# Nanobody designs against a bacterial plasmid stabilization protein

Target, a bacterial plasmid stabilization protein: MLSLDLTKDACKFWRSLDSKQYKQISNKILSLLEDPAPSDLKALQGNDQNFFRVDVGEFRIIYRIEASTLKLALIGRRNDDTVYKQFKRKY

Starting nanobody, the binder (both chains are numbered sequentially, without an antibody scheme): EVQLVESGGGLVQAGGSLRLSCAASGFTGSISSATWYRQAPGKEREWVAAINSGGNTFYADSVKGRFTISRDNSKNTVYLQMNSLKPEDTAVYYCNVAIRSLSGRKRSYWGQGTQVTVSS

The predicted pose of the binder on its target:
């Protein structure tokens, strides 16, 4: 099982969700720590830092793996281009 | 019971190649995904490469371009082709295989590990 490292932005977004959505995201994160290559995994195109994305409901999780740590960079809504802008600004 | 057996490790000179195998048996259903990890002495186990059920492959930065993960579902076997080996690739290599049962439940299993030693 991988260790988890969350960014401040990912944590803020996660804490802003209602209880159902919070649980949905929590369950997905735990499954990624056990199996970081789920069937819906996609490599994020257009950067050299080897980021991945997965979707869970209306949400998208962007992460990378360094050694034994899953580094969760961002959580956002799939249809919100601000997630993409935020990602590009930082990565 | 589910068994995973890694093989193909050994001693090789820098610049050489090895092919690791992870053969899975003792289950009904299918392999969903597979991941190779490695652990060098005194270090934490690190993620190396993964292949998902759709056949997409993913690699750690340190091995990208040199290692290739693949699978043969007819043999329930996962492979790691390691080319251009470096001394820093020296480690015990473990496979972790997620197996989906006929009921749809998914569980992951670990192999025993196989030693890879790369000399300069």
């Amino acid at each position: 099982m991988l260790s988890l490292d969350l960014t401040k932005d990912a944590c803020k977004f996660w804490r802003s969700l209602d209880s159902k959505q919070y649980k949905q995201i929590s369950n997905k994160i735990l499954s990624l720590l056990e199996d970081p290559a789920p069937s819906d995994l996609k490599a994020l195109q257009g950067n050299d830092q080897n980021f991945f994305r997965v979707d869970v409901g209306e949400f998208r999780i962007i992460y990378r793996i360094e050694a034994s740590t899953l580094k969760l960079a961002l959580i956002g809504r799939r249809n919100d281009d601000t997630v993409y802008k935020q990602f590009k600004r930082k990565y | 019971e589910v068994q995973l057996v890694e093989s193909g490790g050994g001693l090789v000179q820098a610049g050489g190649s090895l092919r690791l195998s992870c053969a899975a048996s003792g289950f009904t259903g299918s392999i969903s995904s597979a991941t190779w990890y490695r652990q060098a002495p005194g270090k934490e186990r690190e993620w190396v490469a993964a292949i998902n059920s759709g056949g997409n492959t993913f690699y750690a930065d340190s091995v990208k371009g040199r290692f290739t993960i693949s699978r043969d579902n007819s043999k329930n076997t996962v492979y790691l082709q390691m080319n251009s080996l470096k001394p820093e690739d020296t480690a015990v290599y473990y496979c972790n295989v997620a197996i989906r049962s006929l009921s749809g439940r998914k569980r992951s299993y670990w192999g025993q590990g196989t030693q890879v030693t790369v000399s300069s």

All structures and binding effects described here were computed, and none was measured.

Design 1. Carrying Phe58Tyr, the complex was predicted to be less stable than that of the parent sequence, here the starting nanobody. Phe58, in the binder's CDR2, had rested against the target's Leu41 and Phe52. Tyrosine kept the ring and added only a hydroxyl, yet no reliable binding arrangement emerged. A polar group may have been costly on this hydrophobic patch, or there may have been no room for it. Phe58 stayed.

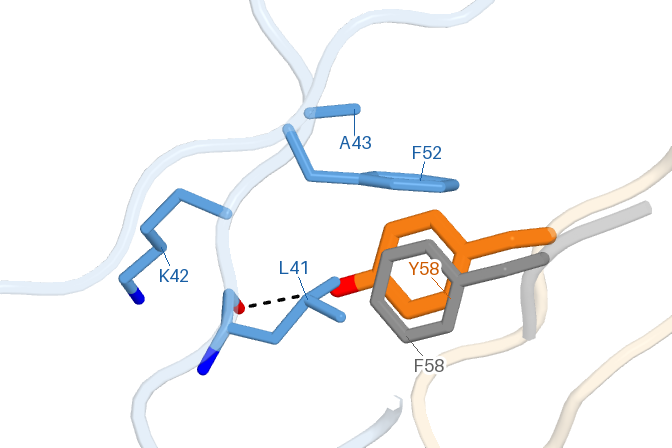
Phe58Tyr is shown with the old side chain in gray, the new one in orange, and the target's Leu41, Lys42, Ala43 and Phe52 in blue. Throughout, dashed lines are the polar contacts of just the one model drawn; the discussion ignores those that don't recur across predictions.

Design 2. Introduced into the parent sequence, Ala98Lys produced a predicted gain in binding. The short alanine in CDR3 had only grazed the target's Asp35, whereas lysine lay against it, plausibly helped by its reach and its opposite charge. Elsewhere, the binder's framework residue Trp47 gained contact with the target's Pro36, while Asp35 lost its hydrogen bond with the binder's Ser33 and its salt bridge with the binder's Lys106. The gain thus came with an exchange of partners around Asp35. Lys98 was carried forward.

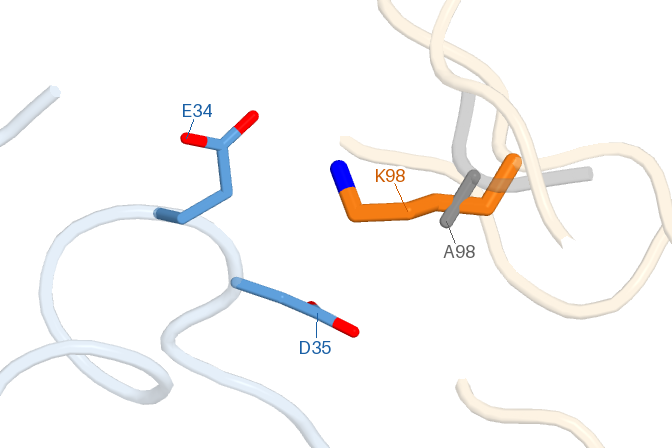
Ala98Lys is shown beside the target's Glu34 and Asp35.

Design 3. Asn52Val appeared beneficial to predicted binding. The binder's Asn52, in CDR2, had hydrogen-bonded to the backbone of the target's Pro38 and touched Ser39. Valine gave up that bond and settled against the target's Ala37 and Ser39. A hydrogen bond at an interface often only replaces one made with water, so a compact nonpolar side chain fitted to this loop may have been worth more. Val52 joined Lys98 in the parent sequence.

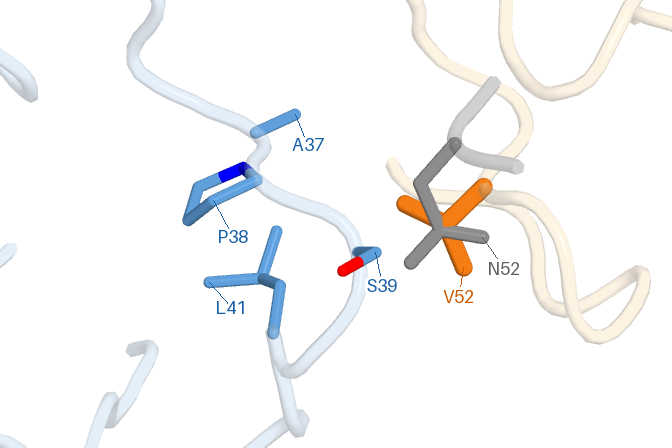
Asn52Val is shown with the target's Ala37, Pro38, Ser39 and Leu41.

Design 4. After Phe58Trp, the predicted affinity was much lower. In the updated parent sequence, the binder's Phe58 lay against the target's Leu41, Lys42, Ala43 and Phe52. With tryptophan, the binder could not be placed on the target with any certainty. The larger double ring was probably too bulky for a space that suited a phenyl ring, and the replacement was dropped.

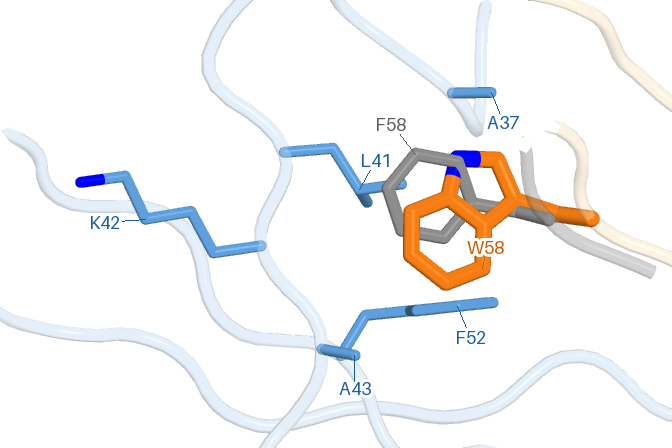
Phe58Trp is shown among the target's Ala37, Leu41, Lys42, Ala43 and Phe52.

Design 5. With Lys98Ala, the binder was predicted to hold the target far less firmly. In the parent sequence, Lys98 by now both touched the target's Asp35 and formed a salt bridge with it. Returning to alanine removed the charge and most of the side chain, and left no dependable model of the complex. Val52 evidently could not make up for the loss, and Lys98 was retained.

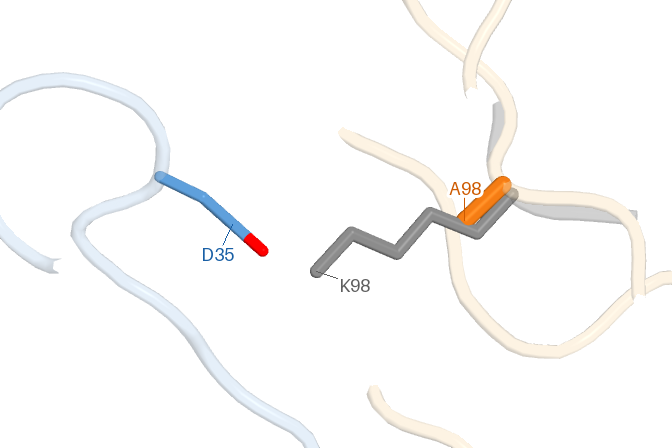
Lys98Ala is shown near the target's Asp35, with the variant laid onto the earlier design's pose.

Design 6. Upon Tyr59Asn, the complex was predicted to form less readily. This CDR2 residue hydrogen-bonded to the target's Asn50 through its own backbone, and the bond survived the replacement. The contacts therefore did not explain the loss. The tyrosine ring may have supported the binder's local structure, and it was kept.

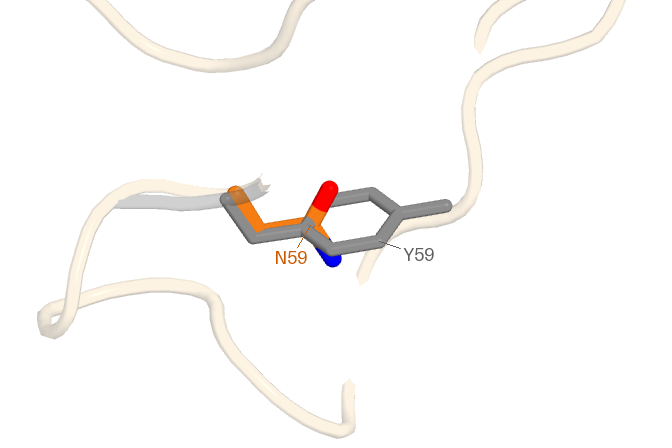
Tyr59Asn is shown with no target residue close enough to be drawn.

Design 7. Carrying Phe58Leu, the complex appeared far less stable in the prediction than that of the parent sequence. Leucine was still hydrophobic, but no credible bound position replaced the one in which Phe58 met the target's Leu41, Lys42, Ala43 and Phe52. This suggested that the patch needed the breadth and flatness of a ring as well as a nonpolar surface. Leucine was not adopted.

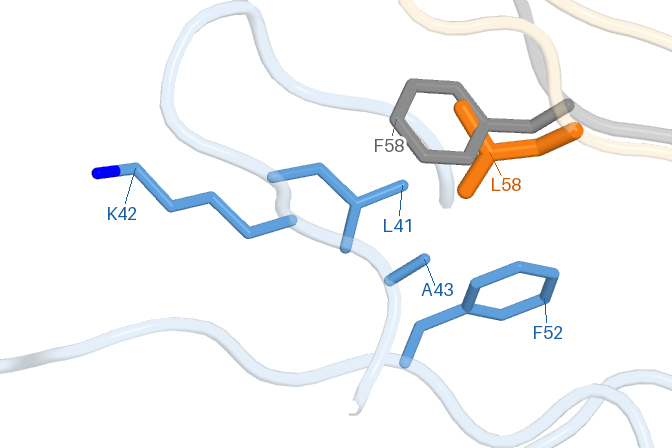
Phe58Leu is shown with the target's Leu41, Lys42, Ala43 and Phe52.

Design 8. Introduced together, Ser32Asn/Ser53Pro/Ser101Thr produced a predicted loss in binding. Binder positions 32 in CDR1 and 101 in CDR3 had no lasting contact with the target before or after. In CDR2, proline sat against the target's Ser39, which Ser53 had only brushed, so closer contact did not ensure a better design. Proline restricts the backbone and might have strained the loop, but the loss could not be assigned to any one replacement. None was carried forward.

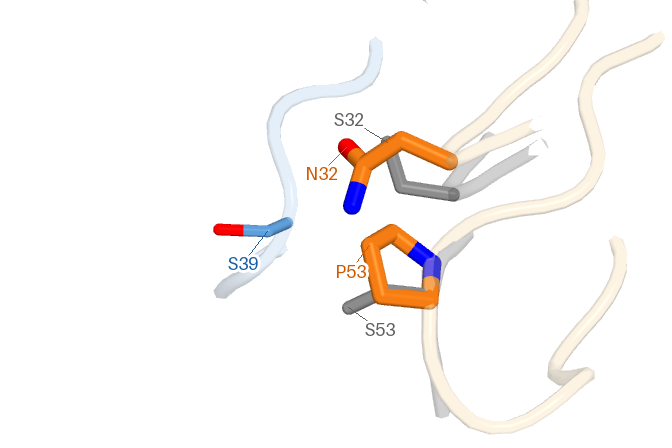
Ser53Pro and Ser32Asn are shown with the target's Ser39.

Design 9. Lys98His appeared detrimental to predicted binding. Histidine still touched the target's Asp35 but made no salt bridge, and the binder's Trp47 lost its contact with the target's Pro36. Being shorter than lysine and mostly uncharged at neutral pH, histidine was probably a poorer partner for the acid. The loss was milder than with alanine, consistent with some value in the remaining contact. Lys98 stayed.

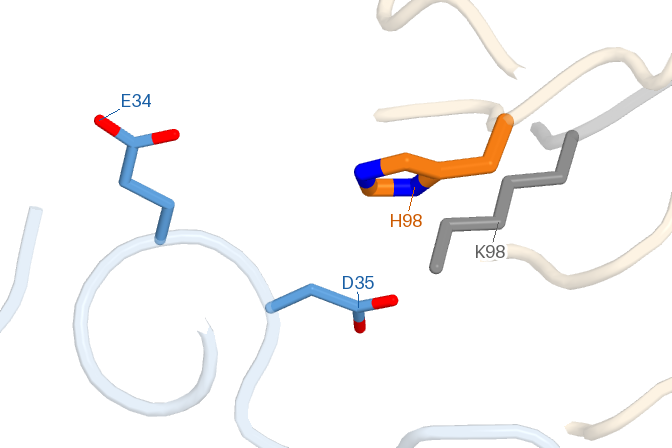
Lys98His is shown beside the target's Glu34 and Asp35.

Design 10. After Val52Tyr, the predicted affinity was much lower. The binder's Val52 had fitted against the target's Ala37 and Ser39, while the tyrosine variant found no convincing way to bind. A long aromatic side chain likely crowded a loop that already lay within reach of valine. The parent sequence was left unchanged.

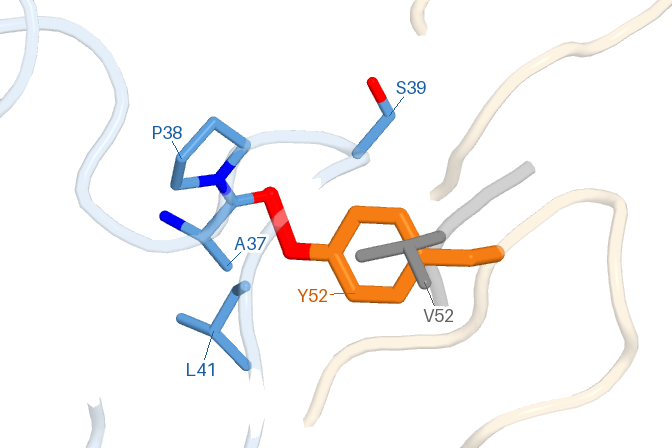
Val52Tyr is shown with the target's Ala37, Pro38, Ser39 and Leu41.

Design 11. With Ala50Arg, the binder was predicted to hold the target far less firmly. The binder's Ala50, in CDR2, had made only glancing contact with the target's Ala37, and arginine left the binding arrangement unresolved. A light contact did not necessarily mean spare room: a long, charged side chain may have been impossible to accommodate here, even with the target's acidic Asp35 nearby. Alanine was retained.

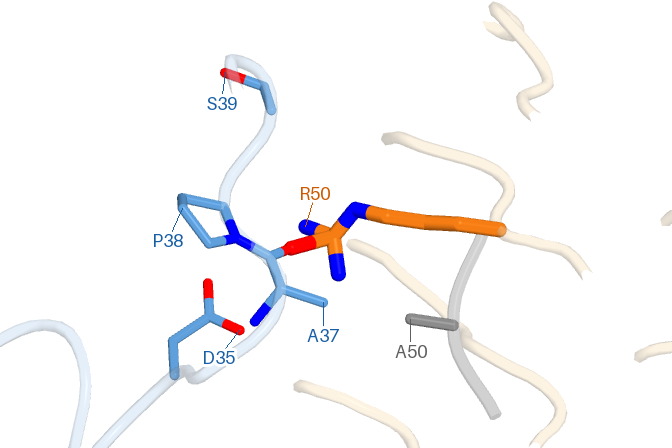
Ala50Arg is shown with the target's Asp35, Ala37, Pro38 and Ser39.

Design 12. Upon Ser53Thr, the complex was predicted to form about as readily as before. Both side chains only skimmed the target's Ser39. Threonine kept the hydroxyl and added a methyl group, which apparently met neither an obstacle nor a useful surface at this edge of the interface. The parent sequence kept Ser53.

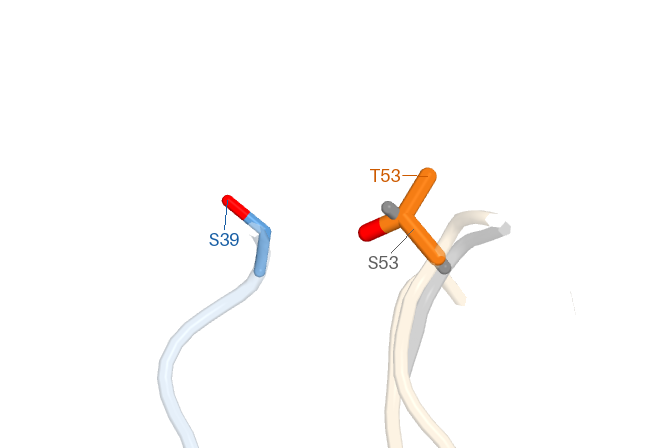
Ser53Thr is shown beside the target's Ser39.

Design 13. Carrying Phe58Ile, the complex was predicted to be far less stable than that of the parent sequence. No trustworthy model of binding remained. Isoleucine branches close to the backbone and, like leucine, probably could not cover the target surface running from Leu41 through Ala43 and across to Phe52. The binder's Phe58 was again kept.

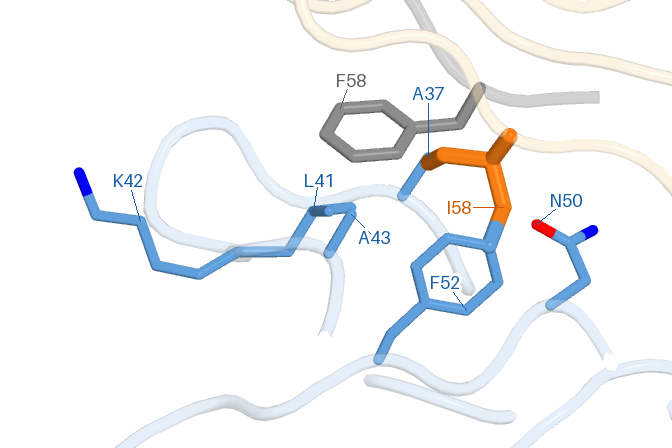
Phe58Ile is shown with the target's Ala37, Leu41, Lys42, Ala43, Asn50 and Phe52.

Design 14. Introduced into the parent sequence, Lys98Ala/Ser101Leu/Arg107Lys produced a large predicted loss in binding. Of these CDR3 residues, only Lys98 had consistently engaged the target, through its contact and salt bridge with Asp35. The variant's position on the target was uncertain. Lys98Ala alone had caused a large loss in design 5, so it could account for this one, and the other replacements gave no sign of compensating. The set was discarded.

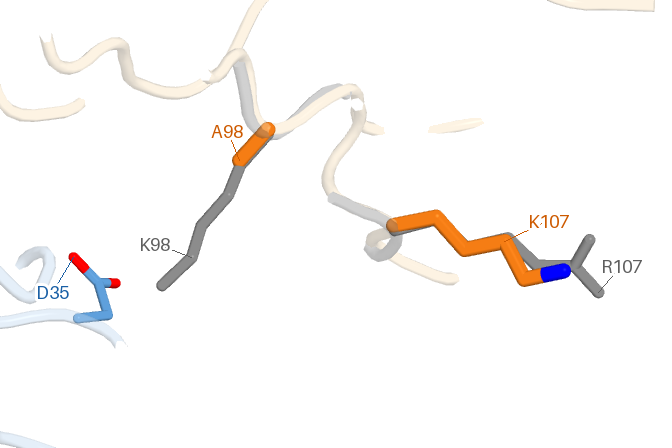
Lys98Ala and Arg107Lys are shown with the target's Asp35, the variant being laid onto the earlier design's pose.

Design 15. Phe58His appeared strongly detrimental to predicted binding. Histidine offered a flat ring, but a smaller and more polar one, and no well-defined complex emerged. Taken with the earlier replacements at binder position 58, this suggested that the patch around the target's Leu41 and Phe52 selected for size, shape and nonpolar character together. Phenylalanine remained.

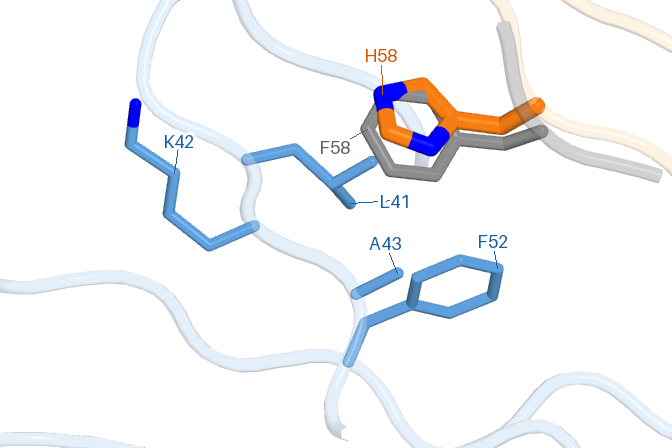
Phe58His is shown with the target's Leu41, Lys42, Ala43 and Phe52.

Design 16. After Val52Ser, the predicted affinity was much lower. Serine lacked the methyl groups that valine had presented to the target's Ala37 and Ser39, and the binder no longer docked reliably. With tyrosine probably too large, and serine and asparagine polar, a modest hydrophobic side chain seemed the best match for this loop. Val52 was kept.

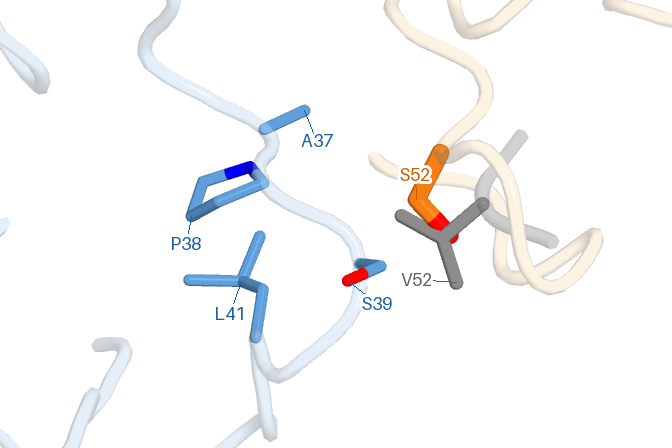
Val52Ser is shown with the target's Ala37, Pro38, Ser39 and Leu41.

Design 17. With Val52Asn/Asn56Asp/Lys98Ala, the binder was predicted to hold the target far less firmly, and its bound position was in doubt. The design undid both earlier gains, removing the valine against the target's Ala37 and Ser39 and the lysine paired with its Asp35. It also added a negative charge in CDR2, where Asn56 had made no persistent contact. The reversals were a plausible cause, and the aspartate's own effect could not be separated. Nothing was carried forward.

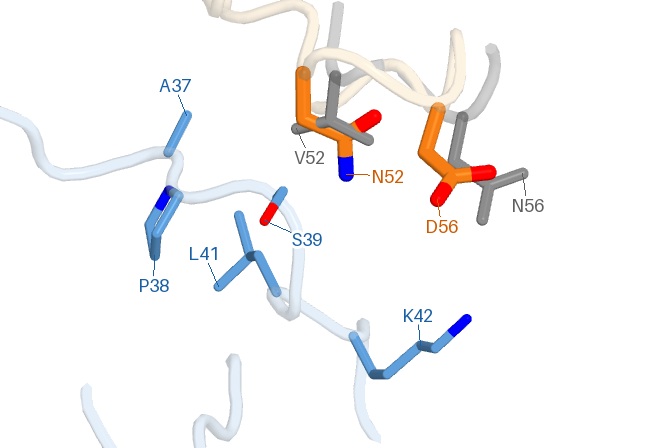
Val52Asn and Asn56Asp are shown with the target's Ala37, Pro38, Ser39, Leu41 and Lys42.

Design 18. Upon Gly29Leu/Ser32Asn/Ile99Leu, the complex was predicted to form far more readily. None of these positions, 29 and 32 in CDR1 and 99 in CDR3, touched the target consistently before or after. The contacts changed elsewhere. The binder's framework residue Asp61 gained a backbone-to-backbone hydrogen bond with the target's Ile65, and the binder's Lys64 took over from Asp61 in resting against the target's Asn50. The salt bridge to the target's Asp35 passed from Lys98 back to Lys106. The replacements may have reshaped or steadied the loops and so adjusted how the binder sat, but none could be credited individually. All three entered the parent sequence.

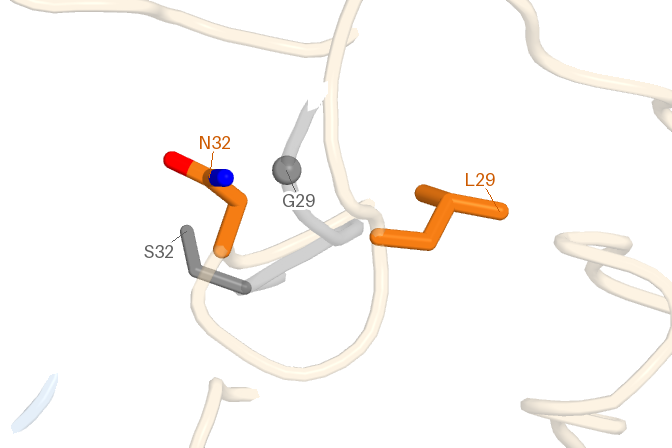
Gly29Leu and Ser32Asn are shown with the old binder laid onto the new pose and no target residue close enough to be drawn.

Design 19. Carrying Asn56Gly, the complex was predicted to be about as stable as that of the parent sequence. Neither residue at this CDR2 position made a lasting contact with the target, which probably explained why the side chain was dispensable. The binder's Lys64 lost a hydrogen bond to the target's Asn50 at no evident net cost. Asn56 was retained.

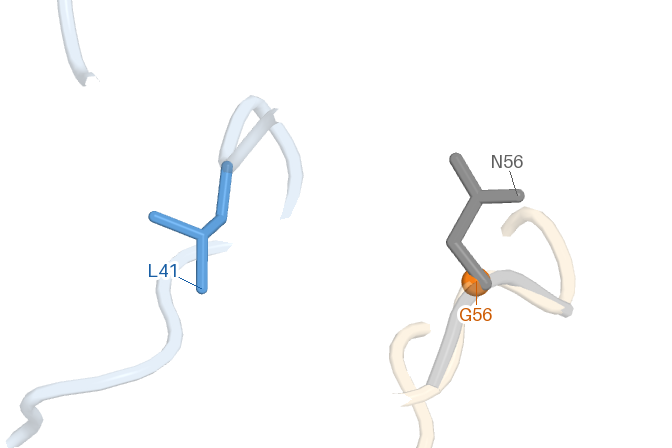
Asn56Gly is shown near the target's Leu41.

The best design overall was design 18, which carried Gly29Leu/Ser32Asn/Asn52Val/Ala98Lys/Ile99Leu. It was predicted to bind far better than the starting nanobody, with a confidently modelled interface.

Final sequence: EVQLVESGGGLVQAGGSLRLSCAASGFTLSINSATWYRQAPGKEREWVAAIVSGGNTFYADSVKGRFTISRDNSKNTVYLQMNSLKPEDTAVYYCNVKLRSLSGRKRSYWGQGTQVTVSS

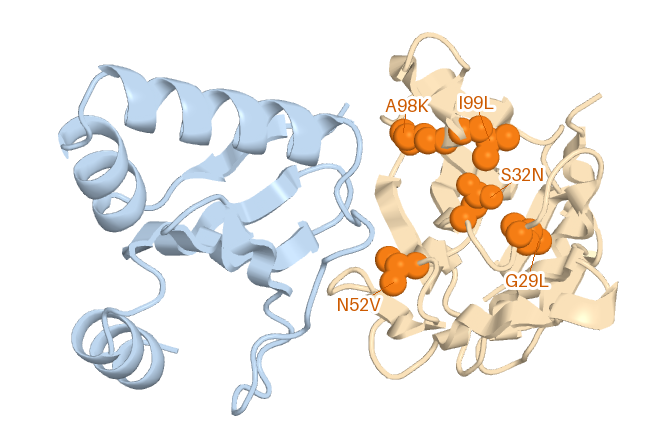
The whole final complex is shown with the target in pale blue, the binder in pale orange, and the side chains that differ from the start as orange spheres.

The predictions favored a binder with closely fitted nonpolar side chains in CDR2 and positive charge in CDR3. Position 58 needed phenylalanine against the target's Leu41, Lys42, Ala43 and Phe52, and position 52 did best with valine against the target's Ala37 and Ser39. Lysine was preferred at position 98, where it finally lay against the target's Glu34 and Asp35 while the binder's Lys106 supplied the salt bridge to Asp35.

The modelled interface also relied on framework residues, although these were never varied. The binder's Trp47 covered the target's Pro36, Phe52 and Ile65 and formed a backbone hydrogen bond with Ala67, while its Glu44 and Glu46 met the target's Ser68 and Ala67, respectively. The binder's Asp61 paired with the target's Arg64 and the backbone of Ile65, despite the like charge of the target's Glu66 nearby. The target's Asn50 hydrogen-bonded with the binder's Asp61, Lys64 and Tyr59 backbone.

The predictions argued against every substitute tried for the binder's Phe58, bulky or polar residues at 52, arginine at 50, alanine or histidine at 98, and asparagine at 59. They tolerated threonine at 53 and glycine at 56. They also favored keeping Leu29, Asn32 and Leu99 as a set, although these residues lay outside the steady contacts with the target.